# Mutating a nanobody against a DUF2624 family protein

The target was a DUF2624 family protein from Bacillaceae, possibly a single domain of it.

Target sequence: MNAIMQQLINQKVNSLTPQDLLDLASQHQIQLNQQQAEKVVSIIKSEKIDVANQDQIHHVLNRLQNEIDEHVSNVINQLLQQFSHYLS

Starting nanobody, numbered sequentially along the chain: QVQLQESGGGLVQPGGSLRLSCAASGSISSLLFIGWYRQPPGKQREWVATIFLGVFEFYADSVKGRFAISRDNAKNTVYLQMNDLKPEDTAVYYCNAERGGEESWGQGTQVTVSS

This is the structural model for those sequences.
């Protein structure tokens, strides 16, 4: 992934709205409700995520599992696997 | 590996419009990025517009408000609607897709904006 795409990913991740997550989940045929989306956004907003930072990503997935539920954490991890070659 | 084929380029006057098409050999809904780059005469290839995760649209500042990227998943096709074209938009336009770290590029289509 080139530097432009990584910058765009980070910008979008850190500016996600609950509606953005619902649209993304619908596009990928993933079950996600409004409350789950709102909680995910709250966690993401507090972390200032860099998708290349593997330690931060593991921390965020753990927060999603513990503070929301394992389903949400698994869903987010599956989406992140599409970026696995960019996360080191 | 997805194969990409651009079409819709041509000669147009300033202020005019063109719509570029990029037909893909496989499903575009699974692509991480699909979008457009351009190479102006004598310059390096530059980014124009991208759809991220099939949902999120991004644009270079130079085309924001004038260009619109869109997709038709049933036809496995991505479009670039170019409005209010300027001479500086003259370039070969390339479709680009990325899946799992592998990039695919089309062969390009020439857009010439000239009076």
């Amino acid at each position: 992934m080139n530097a432009i795409m990584q910058q765009l990913i980070n910008q979008k991740v850190n500016s996600l709205t609950p509606q953005d997550l619902l649209d993304l989940a619908s596009q990928h045929q993933i079950q996600l409700n409004q409350q789950q989306a709102e909680k995910v956004v709250s966690i993401i907003k507090s972390e200032k995520i860099d998708v290349a930072n593997q330690d931060q990503i593991h921390h965020v997935l753990n927060r999603l599992q513990n503070e929301i539920d394992e389903h949400v954490s698994n869903v987010i991890n599956q989406l992140l696997q599409q970026f696995s070659h960019y996360l080191s | 590996q997805v194969q990409l084929q651009e079409s819709g380029g041509g000669l147009v006057q300033p202020g005019g419009s063109l719509r570029l098409s990029c037909a893909a050999s496989g499903s575009i809904s699974s692509l991480l990025f699909i979008g457009w780059y351009r190479q102006p005469p004598g310059k390096q290839r530059e980014w124009v517009a991208t759809i991220f995760l099939g949902v999120f649209e991004f644009y270079a500042d130079s085309v924001k408000g004038r260009f619109a990227i869109s997709r038709d998943n049933a036809k496995n096709t991505v479009y670039l609607q170019m409005n209010d074209l300027k001479p500086e938009d003259t370039a070969v336009y390339y479709c680009n897709a990325e899946r799992g770290g592998e990039e695919s590029w089309g062969q390009g289509t020439q857009v010439t904006v000239s009076s």

All structures and binding changes here were computed by a model, and none was measured.

## Trial 1: E98D and G100N

In the binder's CDR3, E98 lay against target Y86, and G100 grazed H85. Predicted affinity was essentially unchanged, so the starting design stayed. D98 added a hydrogen bond to Y86, without evident benefit, while N100 made no lasting contact.

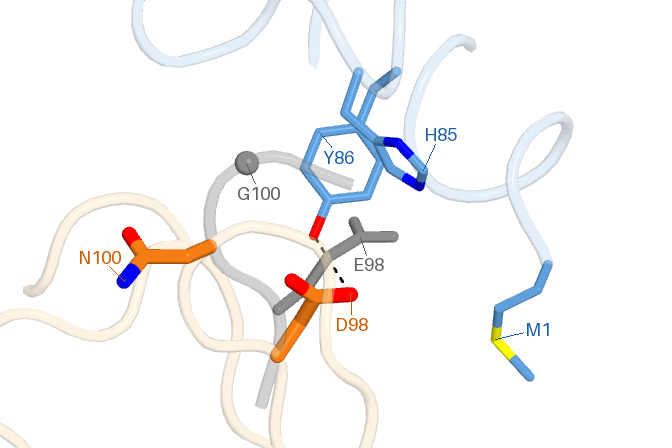
E98D and G100N near target M1, H85 and Y86, with old side chains gray, new ones orange and target residues blue. Only one of the repeated predictions is pictured each time, with dashes for its possible hydrogen bonds; the discussion ignores those that don't recur across predictions.

## Trial 2: F56L and E98D

Binder F56, in CDR2, rested on target K12, D20 and L24. Its mutation to leucine was paired with E98D, beside target Y86. The design was predicted to bind worse and was dropped. The model could not place it reliably, leaving no contacts to interpret.

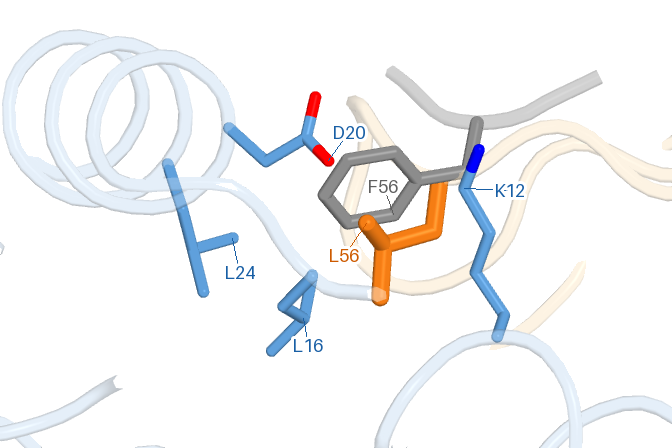
F56L with target K12, L16, D20 and L24.

## Trial 3: F52L

Binder F52, also in CDR2, touched target I9 and F83. Leucine was predicted to strengthen binding, and this became the best design so far. L52 kept I9 and exchanged F83 for K12. A smaller aliphatic side chain probably fitted against the target helix more easily than a rigid ring.

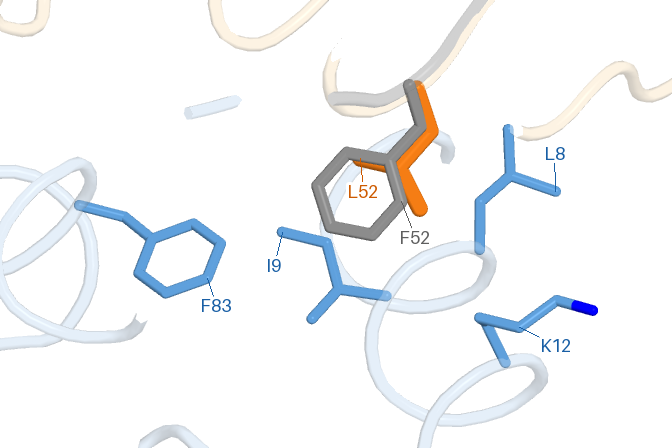
F52L with target L8, I9, K12 and F83.

## Trial 4: F33Y and L53F

Binder F33 in CDR1 contacted target M1, M5 and I9, while L53 in CDR2 met L24 and F83. Predicted affinity rose, and both mutations were carried forward. Y33 retained only M5, and F53 bridged I9 and F83. The larger ring at 53 may have filled that hydrophobic patch better, but neither mutation was tested alone.

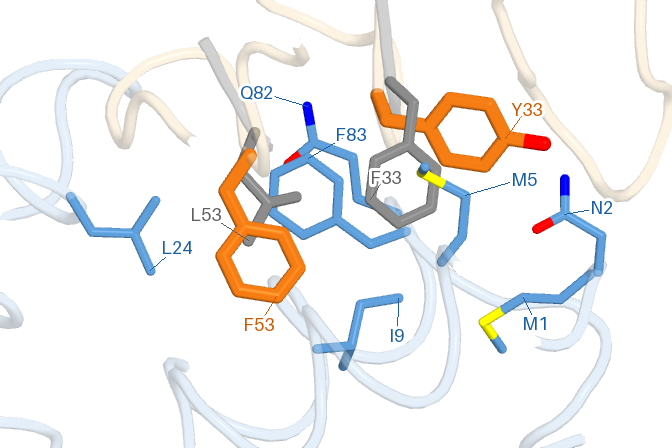
L53F and F33Y with target M1, M5, I9, L24 and F83.

## Trial 5: S29L and E57P

Binder S29 in CDR1 only brushed target Q27 and H28, and E57 in CDR2 had no persistent contact. The pair was predicted to bind better and joined the best design so far. L29 settled against Q27 and H28, while P57 stayed clear of the target. Leucine may have buried more surface, or proline may have stiffened the loop; the trial did not separate them.

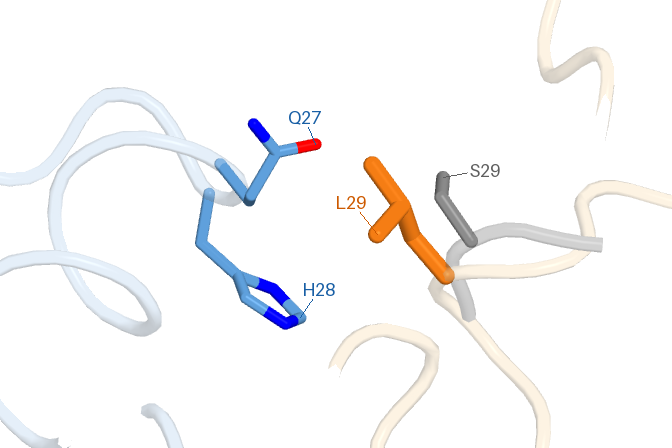
S29L with target Q27 and H28.

## Trial 6: L32I and N96H

Binder L32 in CDR1 touched target I9 and F83, and N96 in CDR3 skimmed N2. Predicted affinity held about level, and neither mutation was kept. H96 leaned on N2, but I32 lost F83 and binder E103 lost its hydrogen bond to N2. Gains and losses may have cancelled.

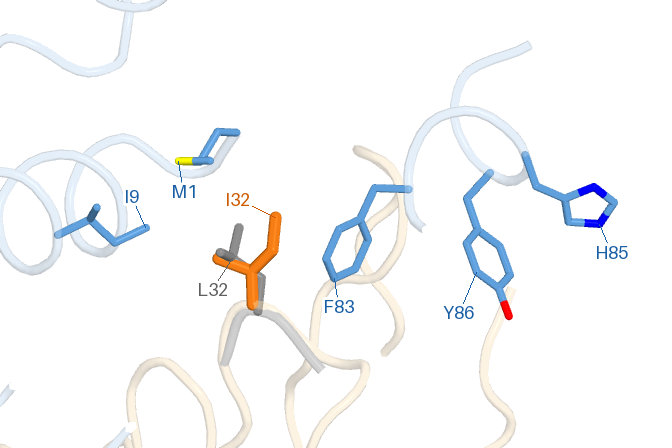
L32I with target I9, F83 and Y86.

## Trial 7: T50I and F56L

In the binder's CDR2, T50 sat against target M5, and F56 now against K12 and D20. This design was expected to be a much weaker binder and was discarded. Both new residues kept those partners, but binder framework residue W47 lost target I4 and M5. A bulkier residue at 50 may have displaced W47, or leucine may have substituted poorly for the ring at 56.

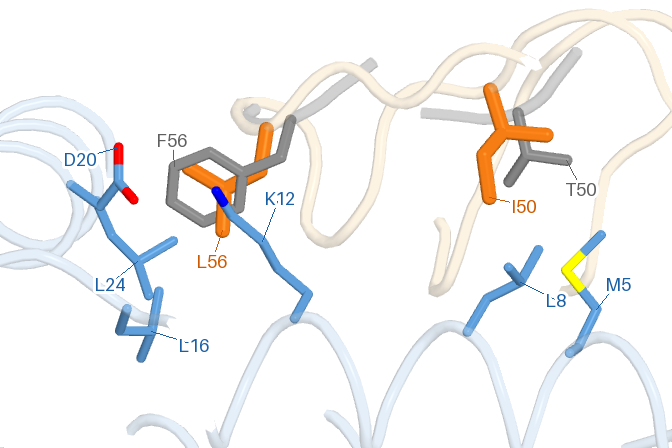
F56L and T50I with target M5, L8, K12 and D20.

## Trial 8: L32V and F58I

Binder L32 contacted target I9 and F83, and F58 in CDR2 contacted L8 and K12. The pair was predicted to bind about as well as the best design so far, which stayed. V32 shifted to Y86, and I58 kept only L8. New contacts from binder L52, F53 and F56 to target K12, V13 and L16, respectively, may have compensated.

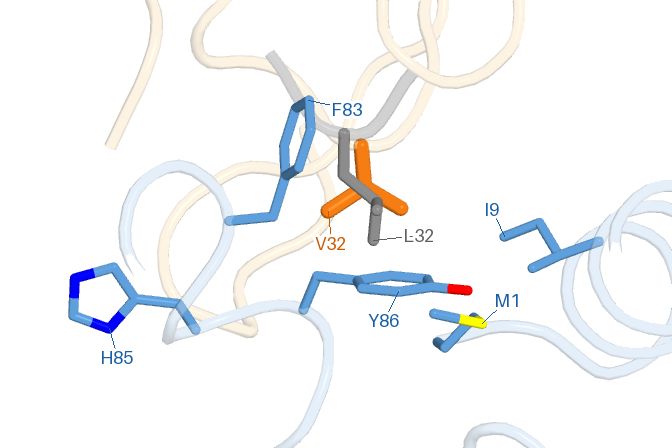
L32V with target I9, F83 and Y86.

## Trial 9: G101Q

Binder G101 in CDR3 made glancing contact with target H85. Glutamine left predicted affinity much the same and was not adopted. Q101 lay against H85 and Y86 and hydrogen-bonded to the H85 backbone. Such contacts with a terminal loop may have barely repaid the cost of displacing water and ordering the side chain.

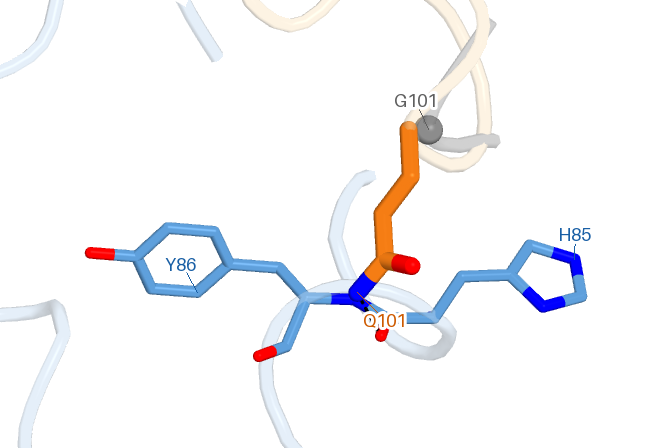
G101Q with target H85 and Y86.

## Trial 10: F56K

Binder F56, against target K12 and D20, became lysine. Predicted affinity fell sharply, and phenylalanine stayed. No reliable binding arrangement emerged. Lysine could in principle have paired with D20, but losing the ring, perhaps along with repulsion from K12, may have mattered more.

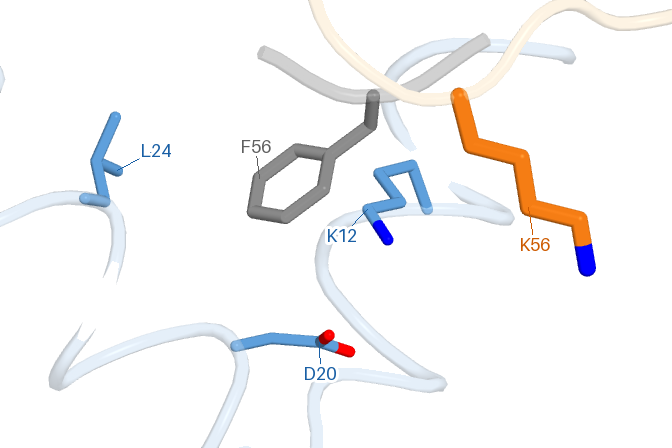
F56K with target K12, D20 and L24.

## Trial 11: E98T

Binder E98 now rested against target M1. Threonine was predicted to weaken binding and was rejected. T98 only grazed Y86, and binder L32 and F53 both lost target F83. Since aspartate had been tolerated alongside G100N, an acidic group may have been useful here, although the contacts did not show why.

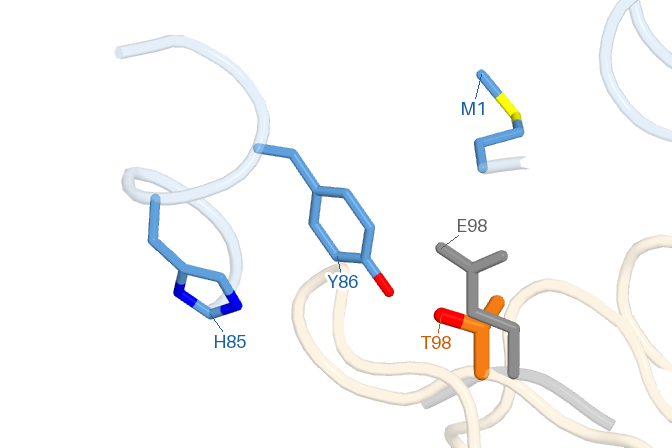
E98T with target M1, H85 and Y86.

## Trial 12: L29N and F56N

Binder L29 lay against target Q27 and H28, and F56 against K12 and D20. With asparagine at both positions, the design was predicted to bind far worse and was set aside. N29 merely brushed H28 and F83, N56 kept only K12, and binder V55 lost L24 and Q27. Small polar groups probably covered these surfaces poorly, though each mutation's share was unknown.

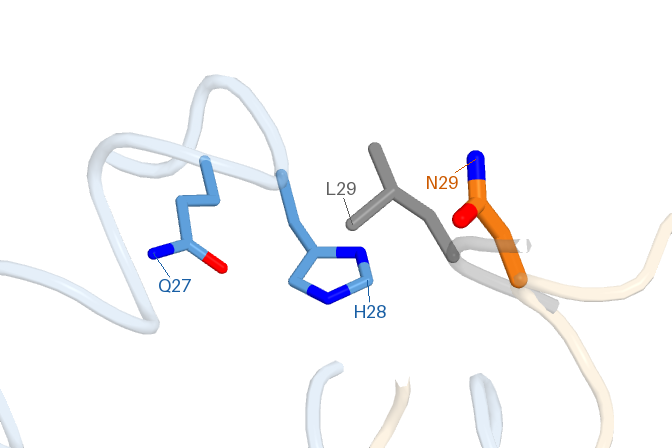
L29N with target Q27 and H28.

## Trial 13: F56V

Binder F56, touching target K12 and D20, became valine. This was predicted to weaken binding greatly and was not kept. V56 reached only K12, and target L24 passed from binder V55 to F53. Hydrophobicity alone seemed insufficient: the broad, flat ring probably covered the hydrocarbon portion of K12 and its surroundings better than any replacement tried.

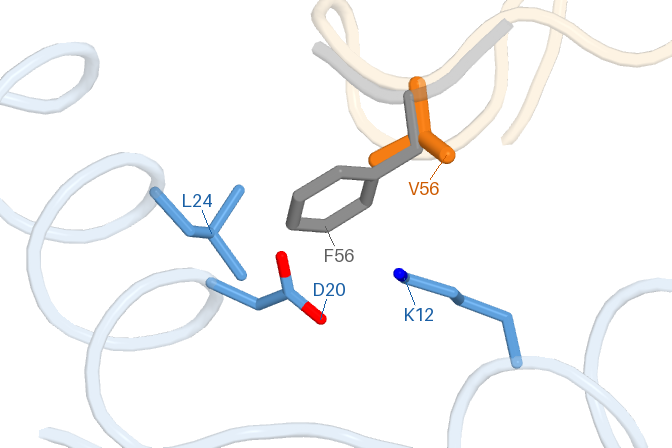
F56V with target K12, D20 and L24.

## Trial 14: Y33L

Binder Y33 sat against target M5. The leucine variant was expected to be a far weaker binder, so tyrosine stayed. L33 still touched M5, but binder L29 lost Q27 and H28, and L32 lost I9. An aromatic ring at 33 may have held CDR1 in position against the target.

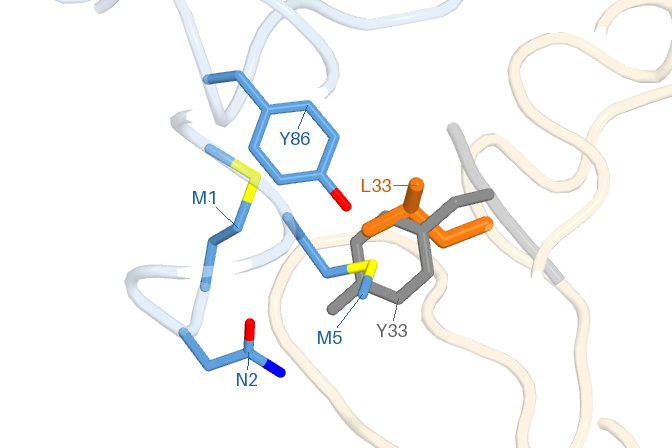
Y33L with target M1, N2, M5 and Y86.

## Trial 15: L29F

Binder L29 contacted target Q27 and H28. Phenylalanine made little difference to predicted affinity, and leucine was retained. F29 met the same partners, while binder F53 gained a backbone hydrogen bond to H28 and lost F83. Either large hydrophobic side chain apparently sufficed.

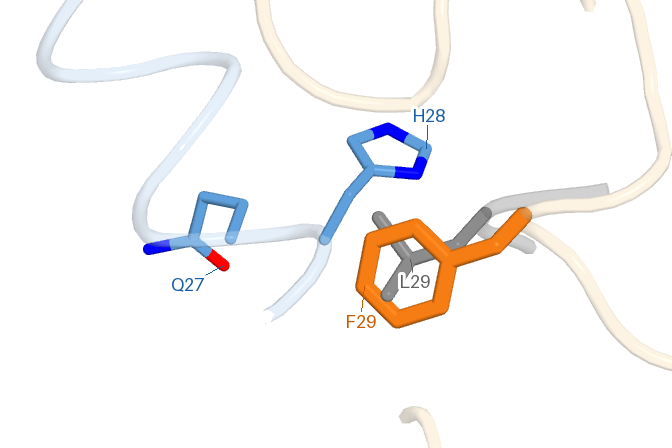
L29F with target Q27 and H28.

## Trial 16: T50M and L52F

Binder T50 touched target M5, and L52 now touched L8 and I9. Predicted affinity fell, and both mutations were dropped. M50 kept M5, and F52 spanned M5, L8 and I9, but binder F53 lost I9 and E103 lost its hydrogen bond to N2. Crowding was a plausible cause, consistent with the earlier preference for leucine at 52.

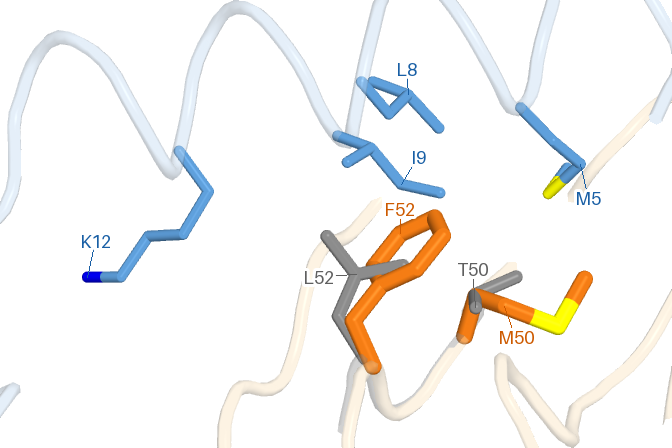
L52F and T50M with target M5, L8, I9 and K12.

## Trial 17: S30T and L52I

Binder S30 in CDR1 skimmed target Q82, and L52 rested on L8 and I9. The pair was predicted to bind about equally well and was not adopted. T30 and I52 kept the same contacts, suggesting that position 52 accepted either medium-sized aliphatic side chain.

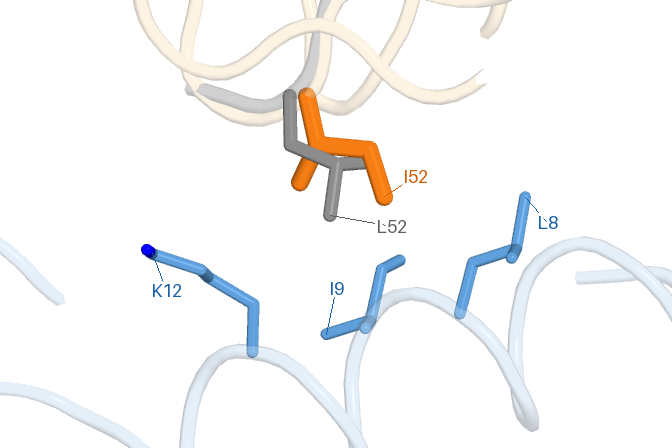
L52I with target L8, I9 and K12.

## The final design

The best design overall came from trial 5 and carried S29L, F33Y, F52L, L53F and E57P. It was predicted to bind far better than the start, with moderate confidence in the modelled interface.

Final sequence: QVQLQESGGGLVQPGGSLRLSCAASGSILSLLYIGWYRQPPGKQREWVATILFGVFPFYADSVKGRFAISRDNAKNTVYLQMNDLKPEDTAVYYCNAERGGEESWGQGTQVTVSS

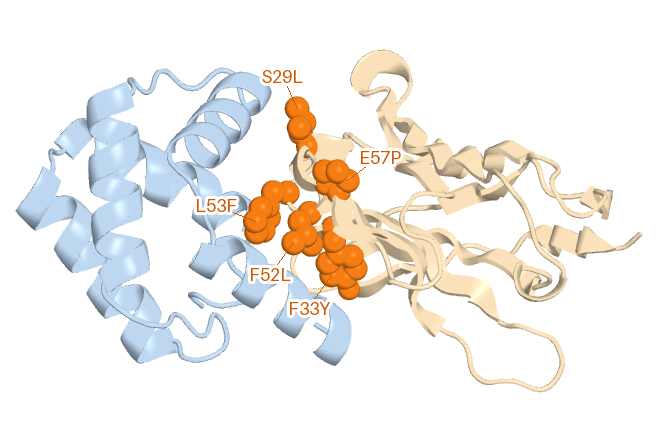
The final complex, with the target pale blue, the binder pale orange and the mutated side chains as orange spheres.

## What the target wants from a binder

The predictions favored a mostly hydrophobic binder surface, with W47, T50, L52 and F58 covering target I4, M5, L8, I9 and K12. Position 52 suited leucine or isoleucine better than phenylalanine. The clearest preferences were for rings: F56 against target K12 and D20, and Y33 against M5.

The favored design also placed F53 against target I9, K12 and F83, V55 against L24 and Q27, and L29 against Q27 and H28, where phenylalanine served equally. Binder Y37 and E103 hydrogen-bonded to target N2, and R71 to Q27, though these positions were never mutated. Glutamate was preferred to threonine at 98.

The predictions argued against replacing F56 or putting leucine at 33. Enlarging T50 also looked unfavorable, though it was tried only alongside other mutations. Extra hydrogen bonds to target H85 and Y86 brought no clear predicted gain.